Q: The target is a DUF2283 domain-containing protein from Pseudanabaena.

Target sequence: MRVEYDPIANAAYIRIRETEIIESEEVADGVVCDFDEQNKIVGVEILSIKQRTPAQIKSIIFPFDEQDKKSLRELFNIFAVSF

Starting binder sequence: SEAATKRMIKERLDLLRNLLEKQNASLFDVKFKFLKKYMKKKGVSEELSKATIKEAEEYRAKIQ

Predicted complex (target, then binder):
Amino acid sequence: MRVEYDPIANAAYIRIRETEIIESEEVADGVVCDFDEQNKIVGVEILSIKQRTPAQIKSIIFPFDEQDKKSLRELFNIFAVSF
Amino acid sequence: SEAATKRMIKERLDLLRNLLEKQNASLFDVKFKFLKKYMKKKGVSEELSKATIKEAEEYRAKIQ
């Protein structure tokens, strides 16, 4: 799992798989899940990242498993310092 | 809110421009279709919708 931050687009991407994205679904305003042709999650796109509080970001990543949560928490601390 | 919707439309266009830079036509088409659905769902003005689609189509035309 990898977190990609685009400060120009004001977006972050949580990449879970490296497969091709064929479909997207918005699960909350500005929170978009991407799926491959086998209906497996590829990643989560978070728009307006600078406008979100740490609590809001934490709620978005909550469904991921504990190992992925640890990785995201480390990167999230980096993002919180950068904002 | 209307301001948040306009901000996210701009952000989606910026992400489409990134896909143009990567020459990723298939993902561009997926995300462009999704942007059109988003604007319809939000009920944005016809003027904003047309301007957004025009800009995205200009990007799409540059993918070889």
């Amino acid at each position: 799992m990898r977190v990609e931050y685009d400060p120009i687009a004001n977006a972050a991407y949580i990449r879970i798989r490296e497969t091709e994205i064929i479909e997207s679904e918005e699960v909350a305003d500005g929170v978009v899940c991407d799926f491959d042709e086998q209906n497996k999650i590829v990643g989560v796109e978070i728009l307006s990242i600078k406008q979100r509080t740490p609590a809001q970001i934490k709620s978005i990543i909550f469904p991921f498993d504990e190992q992925d949560k640890k990785s995201l928490r480390e990167l999230f601390n980096i993002f919180a310092v950068s904002f | 809110s209307e301001a948040a919707t306009k901000r996210m439309i701009k952000e989606r266009l910026d992400l489409l421009r990134n896909l143009l830079e990567k020459q990723n036509a298939s993902l561009f088409d997926v995300k462009f279709k999704f942007l059109k659905k988003y604007m319809k769902k939000k009920g944005v003005s016809e003027e904003l919708s047309k301007a957004t689609i025009k800009e995205a189509e200009e990007y799409r035309a540059k993918i070889q």

A: All structures and outcomes here are computed predictions about the binding interface, not measurements.

Q: What do Glu11Gln and Lys41Ile do to the binder?

A: Glu11, in the first helix, hydrogen-bonds to the target's Asn10 and Ser48, including the Ser48 backbone. Lys41, in the second helix, grazes target Glu26. Predicted binding is greatly reduced. The mutant has no reliable pose, and the pair alone cannot show which mutation is responsible.

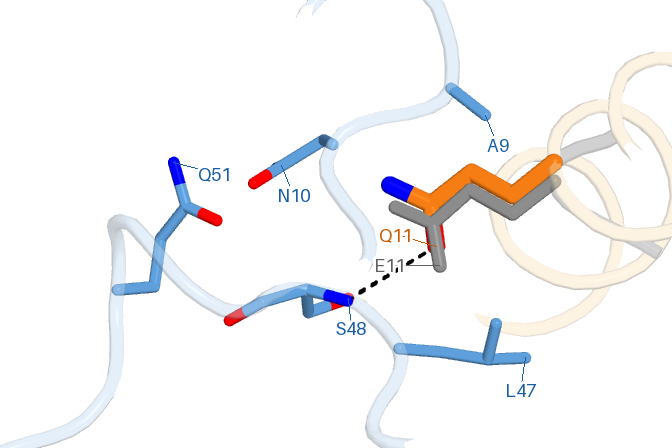
Glu11Gln near target Asn10 and Ser48, with the old side chain gray, the new one orange and target residues blue. The close-ups each come from a single predicted structure, whose polar contacts are dashed; a bond that most other predictions lack is treated as absent in the text.

Q: And Glu11Gln alone?

A: Changing just this partner of target Asn10 and Ser48 is computed to be strongly unfavorable. Gln11 bonds to target Ser48 and touches Leu47, but the Asn10 and backbone bonds disappear, as do binder Arg7's contacts with target Ser48 and Gln51. The site probably needs both acceptor oxygens of a carboxylate, and an amide offers only one.

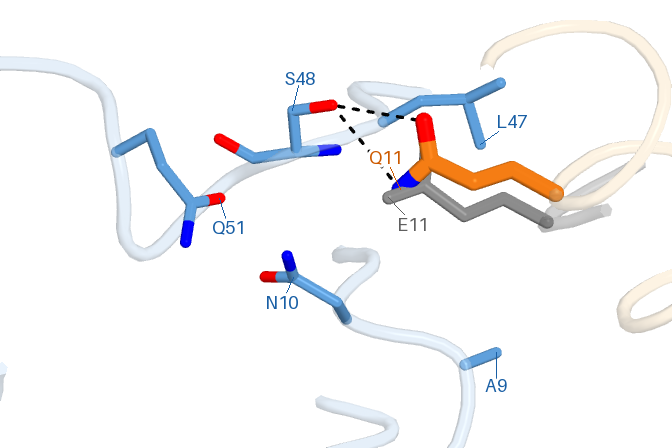
Glu11Gln beside target Asn10, Leu47 and Ser48.

Q: What about Leu15Ile with Tyr38Met?

A: Leu15, in the first helix, rests against target Ala9, Ala11 and Glu45, and Tyr38, in the second, against target Glu26. Predicted binding is improved, and this becomes the parent sequence. Ile15 keeps only the Glu45 contact, and Met38 skims Glu26. Binder Arg12 switches its salt bridge from target Glu26 to Glu45, while binder Lys42 picks up Glu26. That rearrangement may help, but neither mutation can be credited separately.

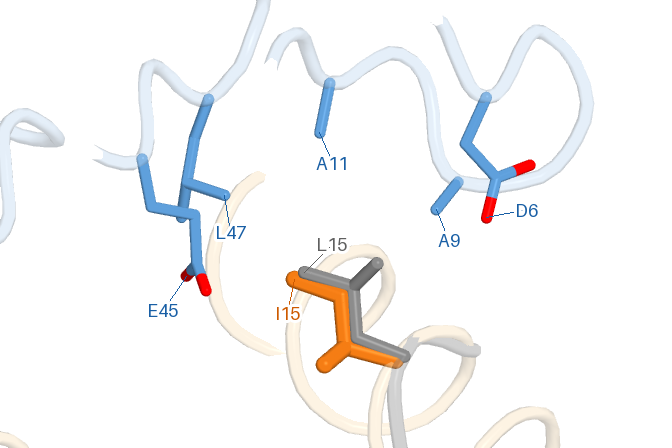
Leu15Ile among target Ala9, Ala11 and Glu45.

Q: How do Met8Thr and Arg12Trp fare?

A: In the first helix, Met8 contacts target Asp29, Gly30 and Leu47, while Arg12 pairs with target Glu45 and touches Leu47. Predicted binding is about unchanged, so the parent sequence stays. Thr8 makes little contact, Trp12 lies against target Val32 and Leu47, and binder Lys31 loses its bridge to target Glu45. New hydrophobic packing may offset the losses.

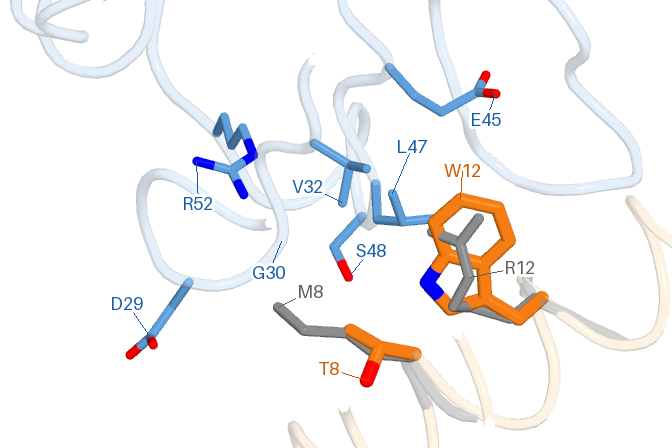
Met8Thr and Arg12Trp near target Asp29, Val32, Glu45 and Leu47.

Q: What happens with Glu11Leu and Asn18Ala?

A: Glu11 bonds to target Asn10 and Ser48, and Asn18, further along the same helix, to target Asp6. By the model, this mutant is far less likely to bind, and its placement is uncertain. Leucine's side chain cannot hydrogen-bond, which may be explanation enough, though Asn18Ala could contribute.

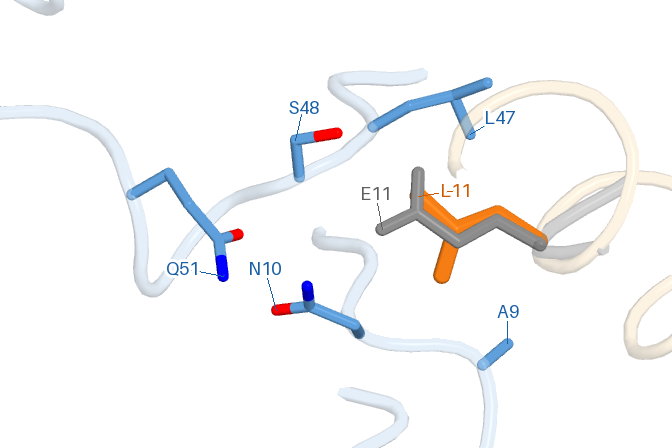
Glu11Leu overlaid on the parent pose, near target Asn10 and Ser48.

Q: And Arg17Lys?

A: Arg17, in the first helix, only brushes target Ile8. The mutation is computed to be roughly neutral and is not kept. Lys17 makes no consistent contact, suggesting a peripheral position.

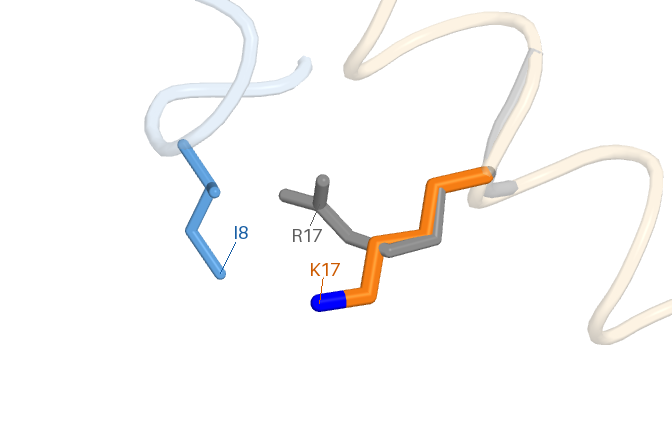
Arg17Lys beside target Ile8.

Q: What do Asp14Leu and Ser26Arg do?

A: Asp14, in the first helix, touches target Ala9, and Ser26, in the second, just reaches target Glu20. The pair is predicted to stabilize the complex, and both enter the parent sequence. Leu14 covers target Ile8 and Ala9, while Arg26 forms a salt bridge with target Glu20 and bonds to the Ile21 backbone. A nonpolar group on a nonpolar patch and a new charge pair could each help.

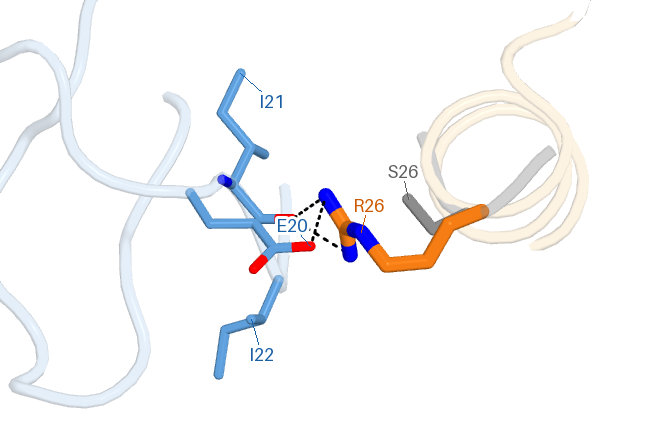
Ser26Arg near target Glu20, Ile21 and Ile22.

Q: How about Leu14Ala with Leu27Glu?

A: Leu14 sits on target Ile8 and Ala9, and Leu27, in the second helix, on target Ile21. The mutant is predicted to bind more weakly. Ala14 reaches only Ala9, Glu27 still meets Ile21, and binder Arg26 loses its backbone bond there. Lost packing, a charge against a hydrophobic residue, or both may be responsible.

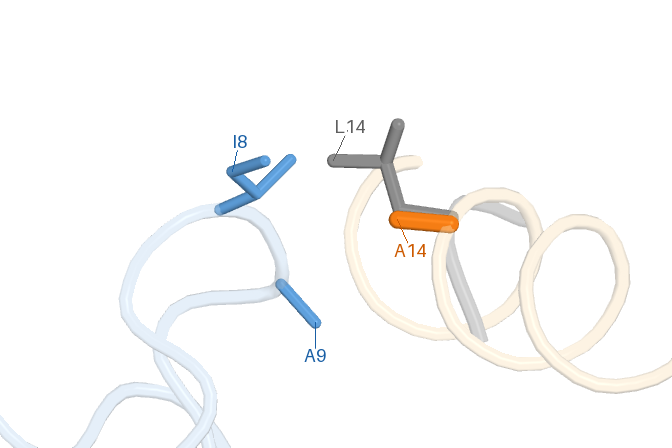
Leu14Ala beside target Ile8 and Ala9.

Q: What does Phe34Ala do?

A: Phe34, in the second helix, spans target Ser24, Glu25, Glu26 and Val32. The mutation is computed to be favorable and joins the parent sequence. Ala34 touches only Ser24, but binder Met8 gains contact with target Ser48, and binder Val30 with target Ser24. Binder Arg12 returns from target Glu45 to Glu26, while binder Arg26 and Lys31 lose hydrogen bonds. Removing the ring may let the helices settle differently, though the contacts do not clearly explain the gain.

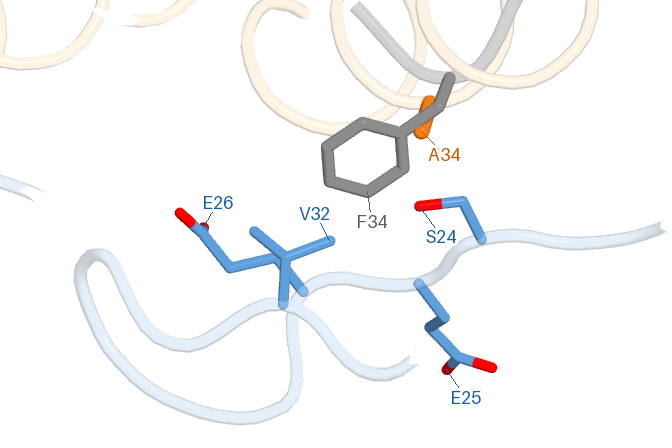
Phe34Ala facing target Ser24, Glu25, Glu26 and Val32.

Q: And Glu11Asp?

A: Glu11 touches target Ala9 and bonds to Asn10 and Ser48. Predicted binding is sharply reduced. Asp11 holds Ser48 but loses Ala9 and Asn10. Binder Arg7 also releases target Ser48, and binder Lys42 releases target Glu26. Charge alone seems insufficient without glutamate's reach.

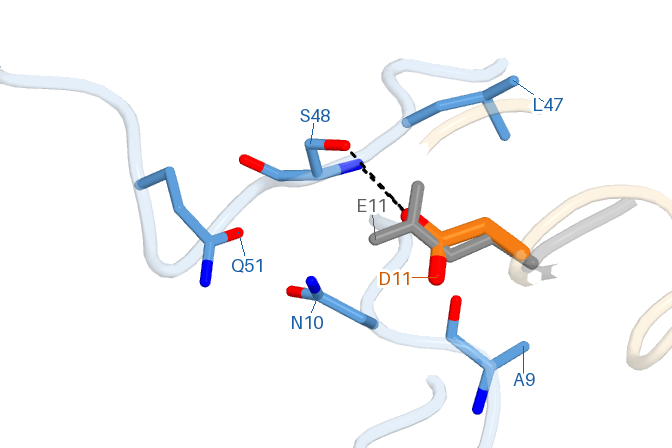
Glu11Asp near target Ala9, Asn10 and Ser48.

Q: What about Lys31Ile?

A: Lys31, in the second helix, forms salt bridges with target Asp34 and Glu45. The mutation is predicted to destabilize the complex severely, and no dependable pose emerges. Isoleucine probably leaves these two acids without a compensating charge.

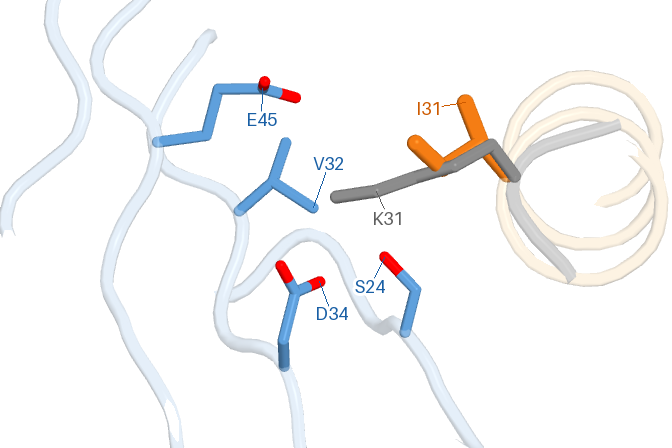
Lys31Ile overlaid on the parent pose, near target Asp34 and Glu45.

Q: How do Glu11Gly and Lys31Met fare together?

A: Glu11 engages target Asn10 and Ser48, and Lys31 target Asp34 and Glu45. The pair is computed to be highly unfavorable, with no trustworthy placement. Glycine has no side chain and methionine has no charge, so both polar anchors are presumably lost.

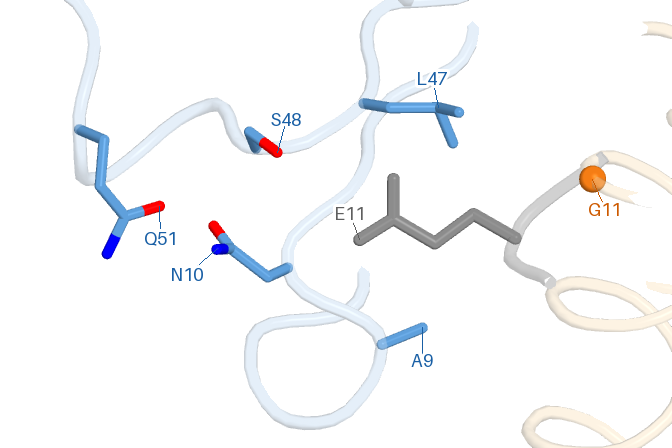
Glu11Gly near target Asn10 and Ser48.

Q: What happens with Arg12Asp and Leu27Phe?

A: Arg12 pairs with target Glu26 and touches Leu47, while Leu27 meets target Ile21. The model makes this mutant much less likely to bind and cannot place it reliably. Aspartate may be repelled by target Glu26 and Glu45, a penalty the earlier neutral tryptophan would escape, but Leu27Phe may share the blame.

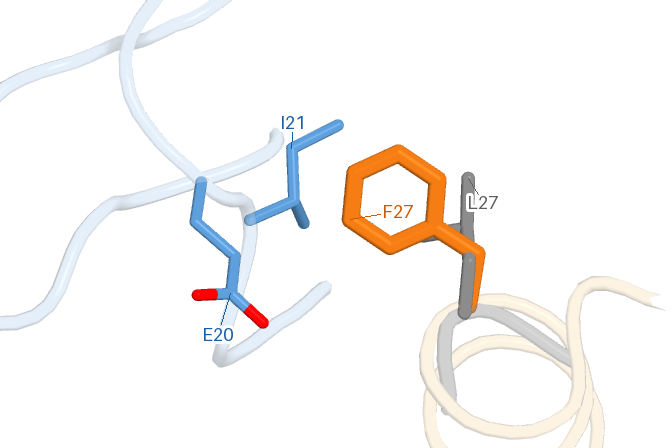
Leu27Phe overlaid on the parent pose, near target Glu20 and Ile21.

Q: And Glu11Tyr with Leu27Tyr?

A: Glu11 bonds to target Asn10 and Ser48, and Leu27 leans on target Ile21. This mutant is predicted to bind far more weakly, and its contacts are uncertain. Losing the carboxylate is a likely cause, and either ring could add crowding.

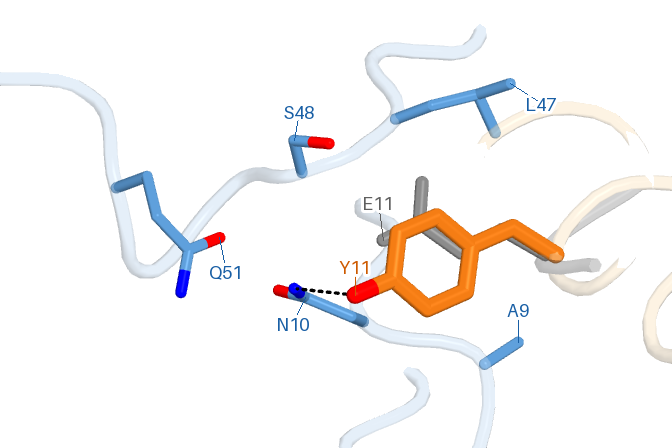
Glu11Tyr beside target Asn10, Leu47 and Ser48.

Q: What do Leu27Phe and Ala34Val do?

A: Leu27 contacts target Ile21, and Ala34 target Ser24. Predicted binding is reduced. Both contacts survive, with Phe27 also reaching target Asp34 and Val34 target Val32. However, binder Met8 loses target Ser48, and binder Lys42 its bridge to target Glu26. Extra bulk at either position may shift the binder.

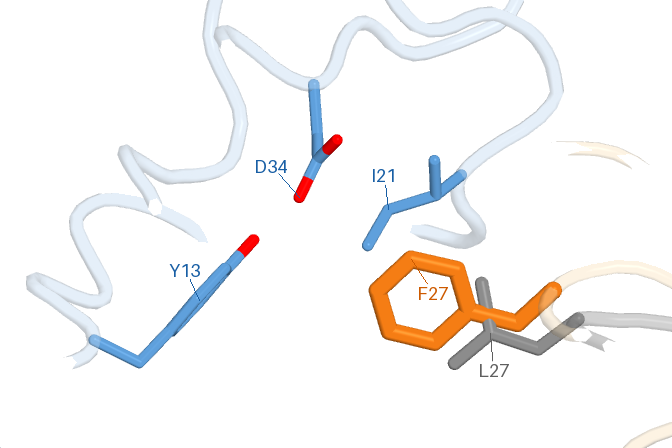
Leu27Phe among target Tyr13, Ile21 and Asp34.

Q: How about Glu11Lys with Val30Arg?

A: Glu11 holds target Asn10 and Ser48, while Val30, in the second helix, lies along the target strand from Ile22 to Ser24. The pair is predicted to destabilize the complex greatly, leaving no credible pose. Lysine's side chain cannot accept the bonds glutamate does, which probably matters, and the separate effect of Val30Arg is unknown.

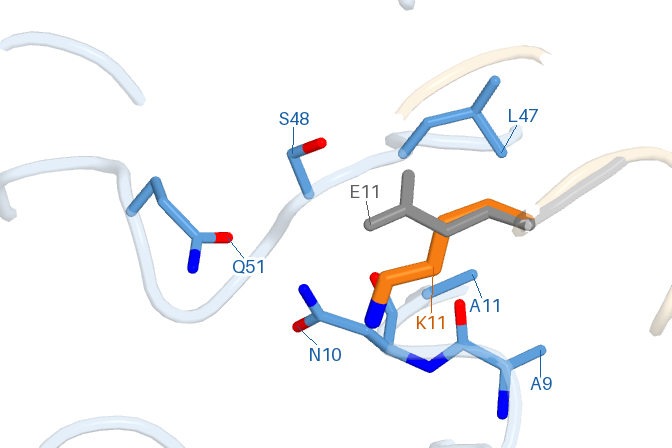
Glu11Lys overlaid on the parent pose, near target Asn10 and Ser48.

Q: And Arg7Lys with Ala34Gln?

A: Arg7, in the first helix, bonds to target Ser48 and touches Gln51, and Ala34 meets target Ser24. The combination is computed to be unfavorable. Lys7 bonds to Gln51 instead, and Gln34 extends to target Glu25. Again binder Met8 loses target Ser48 and binder Lys42 loses target Glu26, hinting that bulk at position 34 is the shared problem, though Arg7Lys may contribute.

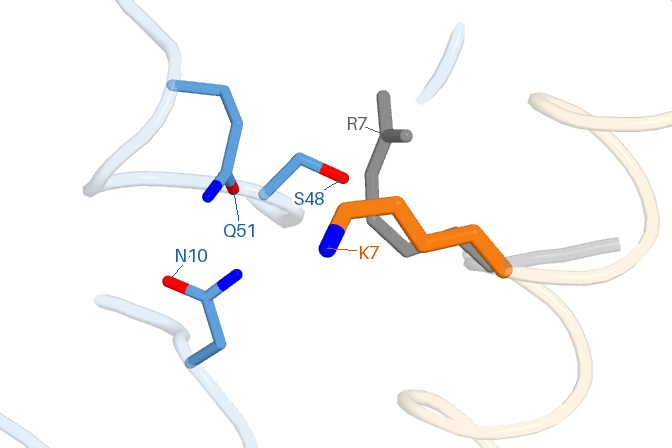
Arg7Lys near target Asn10, Ser48 and Gln51.

Q: Which design is best overall?

A: It is the parent sequence carrying Asp14Leu, Leu15Ile, Ser26Arg, Phe34Ala and Tyr38Met. Its predicted binding is greatly improved over the start, and its interface is modelled with confidence.

Final binder sequence: SEAATKRMIKERLLILRNLLEKQNARLFDVKFKALKKMMKKKGVSEELSKATIKEAEEYRAKIQ

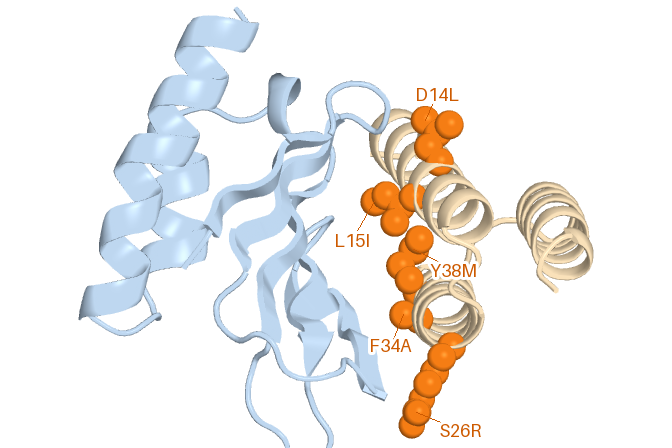
The final complex, with the target pale blue, the binder pale orange and side chains that differ from the start as orange spheres.

Q: What does this target want from a binder?

A: The predictions favor two anchors above all. One is glutamate at binder position 11, with the charge and length to engage target Asn10 and Ser48. The other is lysine at position 31, pairing with target Asp34 and Glu45.

Around these, the favored design answers an acidic surface with positive side chains: Arg12 for target Glu26, Arg26 for target Glu20, and Lys42 for target Glu26 and Asp29. Binder Arg7 adds a hydrogen bond to target Ser48. Nonpolar packing comes from binder Met8, Leu14, Ile15, Leu27 and Val30, though these positions change only in paired mutations, so their individual worth is less certain. At position 34, the predictions prefer a small alanine even though larger residues touch more of the target.

They argue against replacing binder Glu11, even with glutamine or aspartate, and against removing the charge of binder Lys31. More tentatively, they disfavor acids at binder positions 12 and 27, and aromatic rings at 27.